# Editing a nanobody against a Burkholderiaceae DUF488 family protein

Target, the DUF488 family protein: MTLPAITIQRVYDPLPEDRQSCFLVDRLWPRGMSKEKLAGVTWAKDVAPSTELREWFHKDPQQWDEFTRRYVAELDANRAAWAPLAEASKAHPVVLLFSSHNTEDNNAAVLRDYLMKKRRK

Starting nanobody, numbered sequentially along the chain: EVQLVESGGGLVQAGGSLRLSCAASGFSVSENPMYWYRQAPGKEREWVAAILVDGRTYYADSVKGRFTISRDNSKNTVYLQMNSLKPEDTAVYYCNVNYPDDSLRGDSYWGQGTQVTVSS

All structures and changes in binding were computed, and none was checked by measurement.

## CDR2 residues 52 and 58

Round 1 tried L52S in the binder, where leucine had only grazed target Q20, F23 and T42. The variant ranked far lower than the starting design, which remained the incumbent. Serine kept just a faint contact with target Q20. Such light contacts hardly explain the loss, though leucine's bulk may have supported the loop.

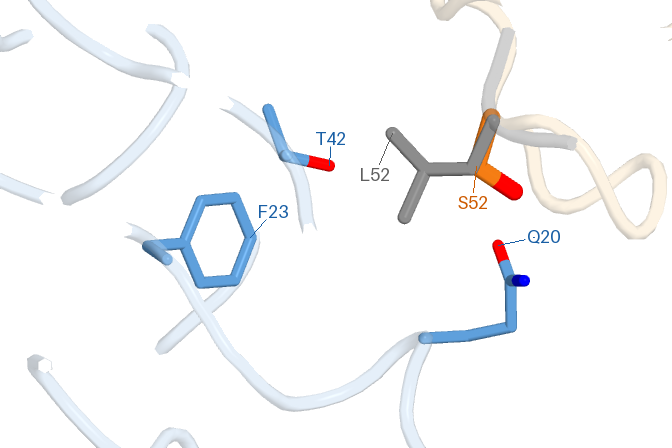
L52S beside target Q20, F23 and T42, with the old side chain gray, the new one orange and target residues blue. Dashes in these pictures mark polar contacts in a single prediction; the discussion ignores those that don't recur across predictions.

In round 2, Y58L replaced a tyrosine that lay against target E87, A88 and H92 and hydrogen-bonded to H92. The modelled interaction got weaker. Leucine packed only against target A88, suggesting that it lacked the ring's reach as well as its hydroxyl.

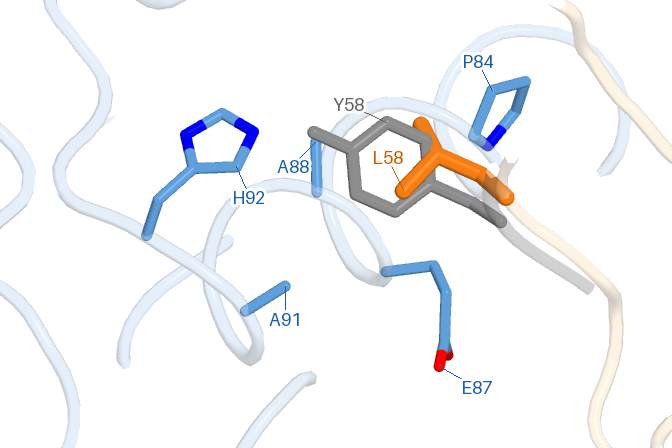
Y58L with target P84, E87, A88, A91 and H92.

## CDR3 residue 106

Round 3 made G106V at a glycine that lightly brushed target W43 and K45. The edit was predicted to impair binding severely. No reliable binding arrangement emerged, so new contacts could not be assigned.

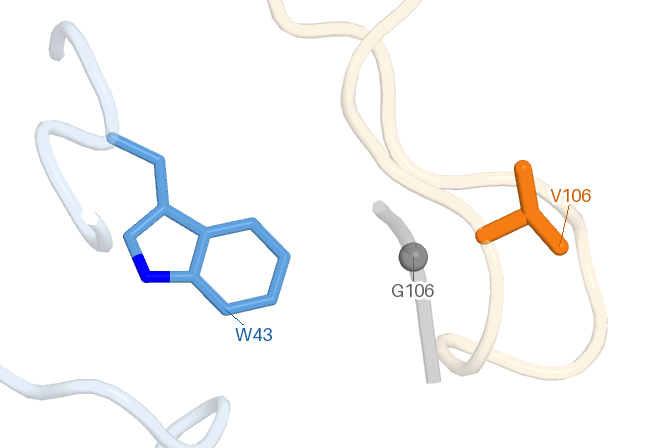
G106V beside target W43.

Round 4 gave the same glycine a longer, unbranched side chain, G106M. This also ranked far lower, again without a dependable pose. With both shapes disfavored, the position may need glycine's small size or its backbone freedom.

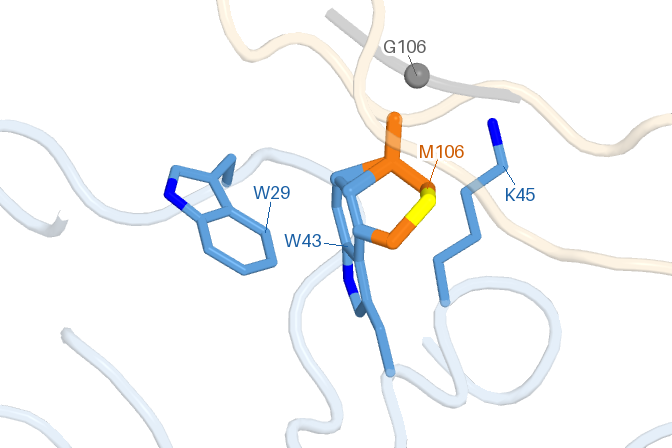
G106M with target W29, W43 and K45.

## CDR2 near target Q20

Round 5's L52D put an acid in place of the leucine that skimmed target Q20, F23 and T42. Predicted binding fell sharply, and the nanobody could not be placed with confidence. Together with serine, this pointed to a preference for nonpolar bulk here.

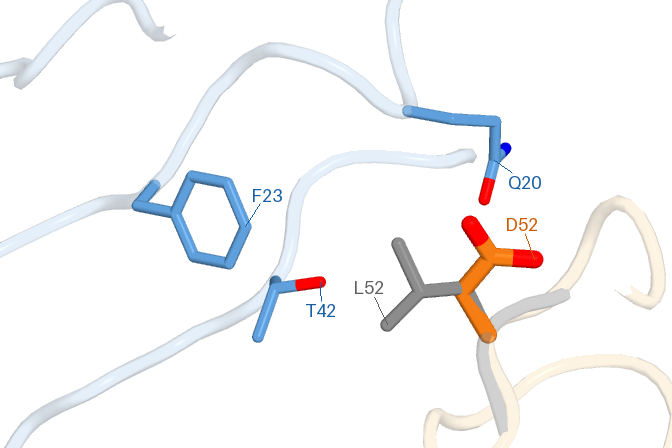
L52D, laid onto the earlier design's pose, with target Q20, F23 and T42.

In round 6, V53T changed a valine whose backbone hydrogen-bonded to target Q20. The variant ranked higher and became the incumbent. Threonine also hydrogen-bonded to target Q20, and binder D54 no longer sat close to the like-charged target D18. Threonine adds a hydroxyl to valine's shape, which plausibly suited the glutamine amide, and reduced repulsion may have helped too.

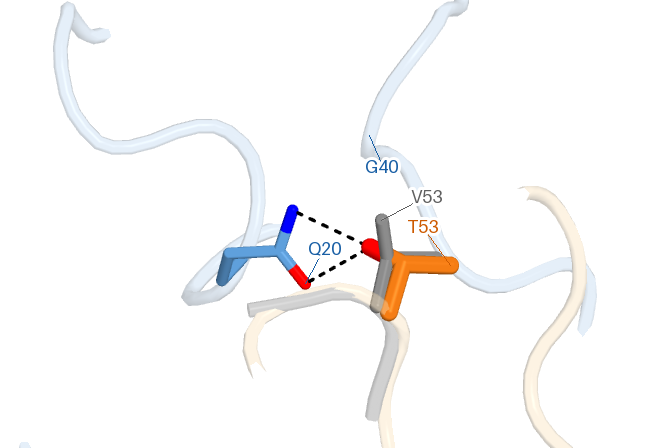
V53T with target Q20 and G40.

## CDR3 around target W43

Round 7 tested N98R at an asparagine that hydrogen-bonded to the backbone of target W43 and rested against target K45. It ranked far below the incumbent. The pose was too uncertain to read, but a long, positive side chain might have been crowded or repelled by that lysine.

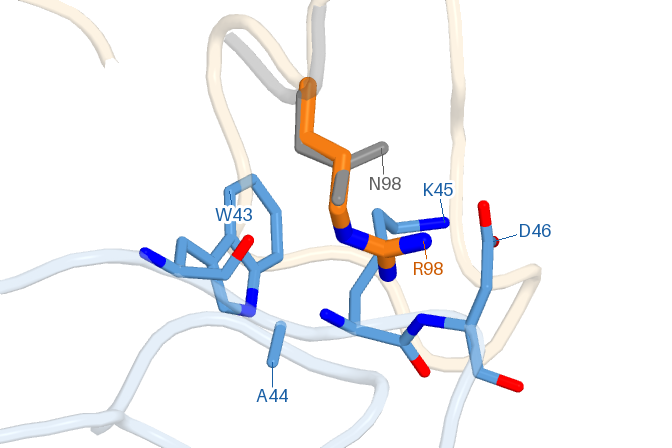
N98R, laid onto the earlier design's pose, with target W43, A44, K45 and D46.

Round 8 introduced P100D. The proline had nestled against target W29, K35 and W43, with a backbone hydrogen bond to K35. The modelled interaction became much weaker, with no trustworthy pose. The cost of burying a charge beside the tryptophans probably outweighed any attraction to the lysine.

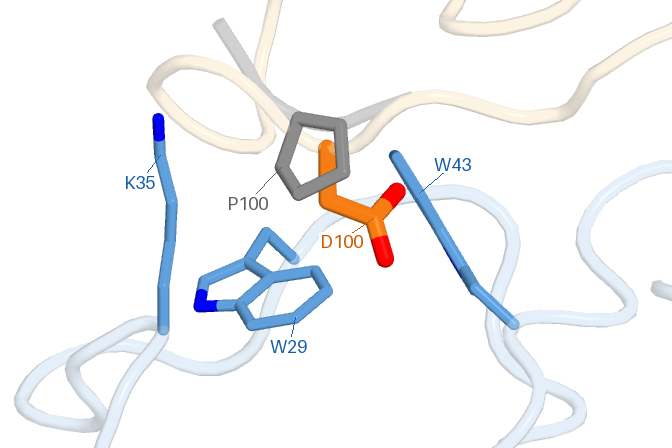
P100D, laid onto the earlier design's pose, with target W29, K35 and W43.

In round 9, S108Y enlarged a serine that hydrogen-bonded to target D46. The design ranked much lower. Tyrosine lay against target K45 and D46 and bonded to the D46 backbone, while the backbones of binder R105 and G106 gained hydrogen bonds to target K45. However, that lysine lost its salt bridge with binder D107 and its packing with binder N98. Binder P100 also left target W29, and binder D54 again approached target D18. The ring seemingly rearranged CDR3, trading useful contacts for poorer ones.

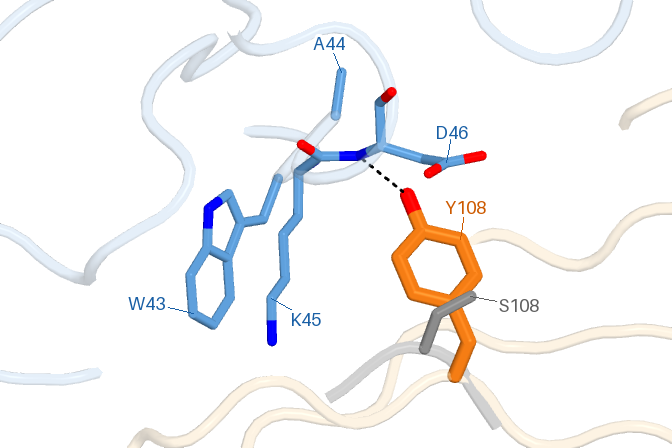
S108Y with target W43, A44, K45 and D46.

Round 10 tried N98L, replacing the amide that bonded to the target W43 backbone and leaned on target K45. A large loss of binding was predicted, and no pose was reliable. Leucine is close to asparagine in size, so the missing polar group was a likely cause.

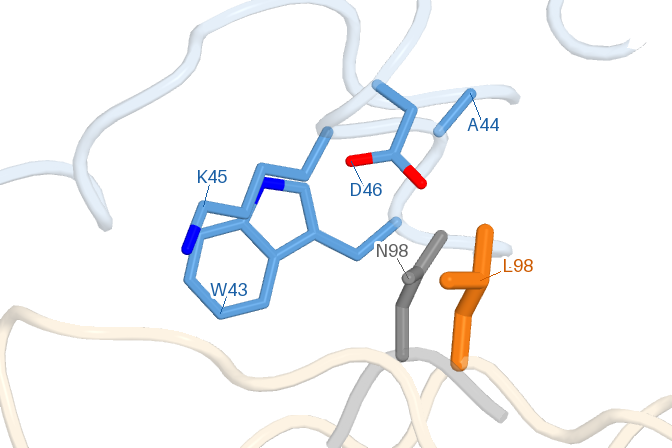
N98L with target W43, A44, K45 and D46.

Round 11 made P100V at the proline resting on target W29, K35 and W43. The modelled interaction got stronger, and the edit joined V53T in the incumbent. Valine kept the same packing partners and the backbone bond to target K35, while binder Y37 lost its hydrogen bond to the target A80 backbone. These contacts do not explain the gain. Perhaps valine, nonpolar unlike aspartate, fitted the tryptophans while easing proline's constraint on the loop.

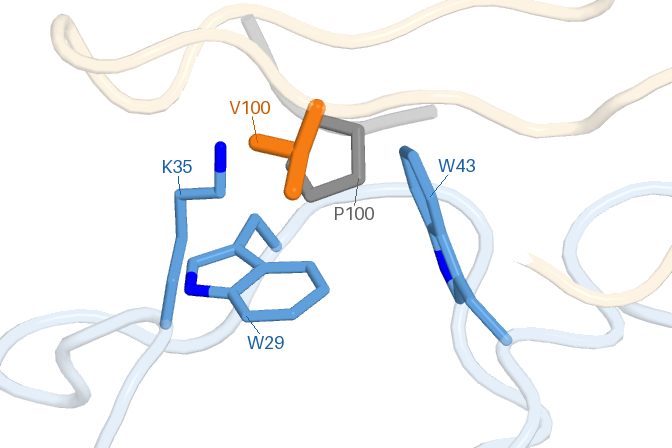
P100V with target W29, K35 and W43.

## CDR2 against the target helix

In round 12, Y58D exchanged the ring that covered target E87, A88 and H92 for a short acid. The variant ranked far lower. Aspartate scarcely reached target E87 and A88, and target H92 lost its hydrogen bonds to both this position and binder R56. Lost packing probably hurt, as with leucine, and a negative charge near target E87 may have added to the cost.

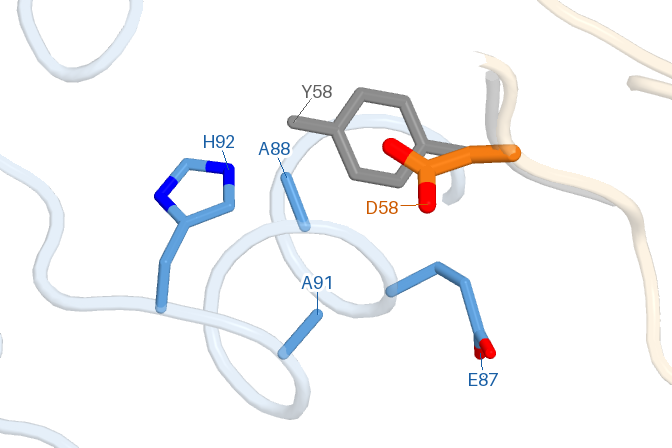
Y58D with target E87, A88, A91 and H92.

## CDR3 residues 99 and 103

Round 13's Y99R replaced a tyrosine in glancing contact with target K35 and W43. The edit was predicted to impair binding. Arginine brought its positive charge close to target K35, making repulsion the likely reason.

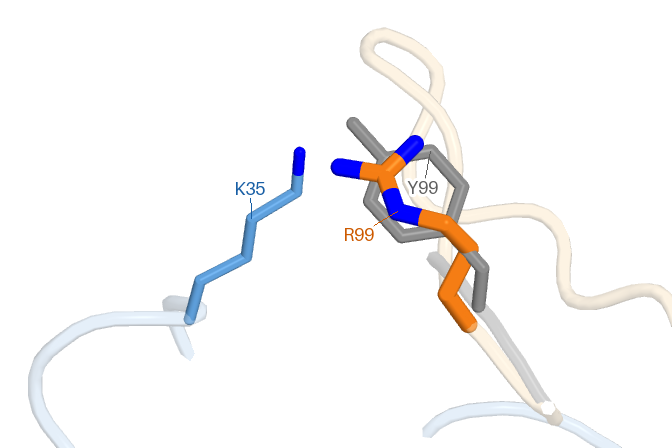
Y99R beside target K35.

Round 14 tested S103Y at a serine with no consistent target contact. The ranking was essentially unchanged, and the incumbent kept its serine. Tyrosine found no lasting partner either, presumably because the position lay outside the interface.

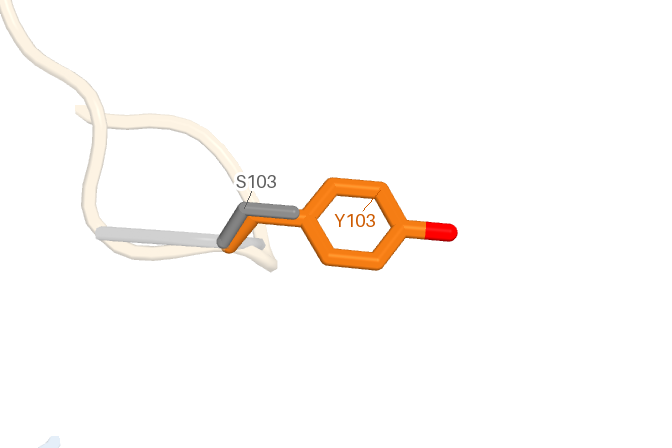
S103Y, with no target residue near enough to be drawn.

## CDR2 near target D18

In round 15, R56G removed a side chain that formed a salt bridge with target D18, lay against target Q20 and hydrogen-bonded to target H92. The modelled interaction weakened. Glycine held none of these contacts, and a new hydrogen bond from the binder D54 backbone to target Q20 apparently could not compensate.

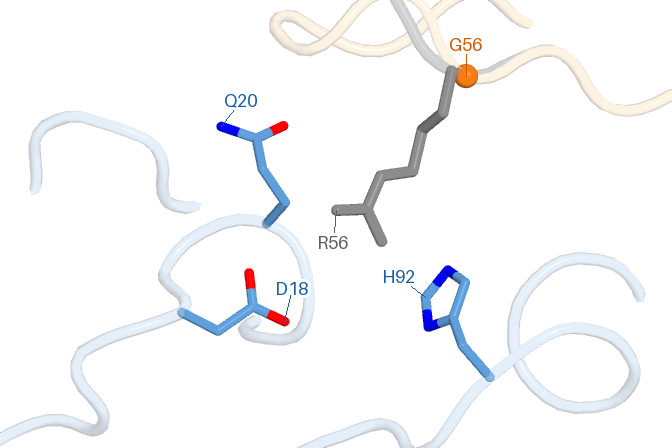
R56G with target D18, Q20 and H92.

## CDR1 and CDR3 along target T42 to D46

Round 16 made P33N at a CDR1 proline that sat against target T42. The variant ranked lower. Asparagine hydrogen-bonded to that threonine, binder Y37 regained its bond to target A80, binder D61 formed a salt bridge with target K90, and binder K64 packed against target E87. Yet binder N98 lost its hold on target W43 and K45. That loss, along with proline's packing and rigidity, may have outweighed the additions.

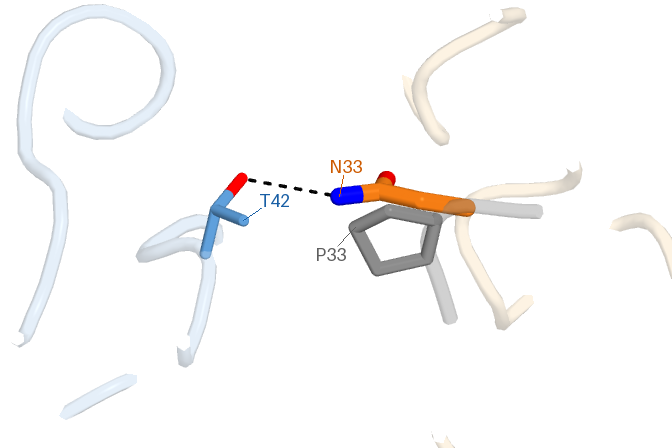
P33N beside target T42.

Round 17 tried N98Y at the asparagine that engaged the target W43 backbone and target K45. Binding was predicted to weaken. Tyrosine instead packed against and hydrogen-bonded to target D46, which lost its bond to binder S108. Hydrogen bonds appeared from binder Y37 to target A80 and from binder G106 to target K45, but binder D54 drew near target D18 again. As with arginine and leucine, the replacement probably could not reproduce asparagine's short polar link.

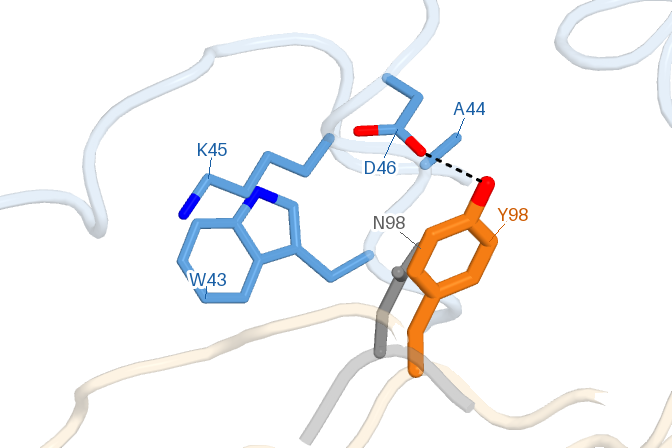
N98Y with target W43, A44, K45 and D46.

## The whole interface

The best design carried V53T/P100V, ranked far higher than the start and had a confidently predicted interface.

Final nanobody: EVQLVESGGGLVQAGGSLRLSCAASGFSVSENPMYWYRQAPGKEREWVAAILTDGRTYYADSVKGRFTISRDNSKNTVYLQMNSLKPEDTAVYYCNVNYVDDSLRGDSYWGQGTQVTVSS

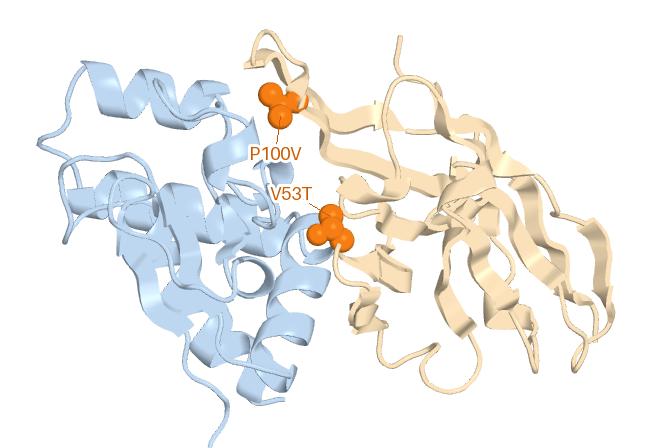
The final complex, with the target pale blue, the binder pale orange and the V53T/P100V side chains as orange spheres.

In CDR3, the predictions favor a compact nonpolar residue at binder position 100, with valine the best tried, against target W29, K35 and W43. They also favor small polar side chains nearby: binder N98 for the target W43 backbone and binder S108 for target D46. In CDR2, they favor binder T53 beside target Q20, binder R56 spanning target D18 and H92, and binder Y58 across target E87, A88 and H92. In CDR1, proline is preferred to asparagine against target T42.

Other modelled contacts were never edited, so their importance is untested. Binder Y35, Y37 and W47 lined the target helix from A80 to E87, and binder L104 met target W29 and K35. Binder K64, D102 and D107 formed salt bridges with target E87, K35 and K45, respectively.

The predictions argue against small polar replacements for binder L52, added bulk at binder G106 or S108, acids at binder positions 58 or 100, and arginine at binder positions 98 or 99 near the target's lysines. They also suggest that a residue with little target contact is not necessarily free to change, and that new contacts may not repay the ones they displace.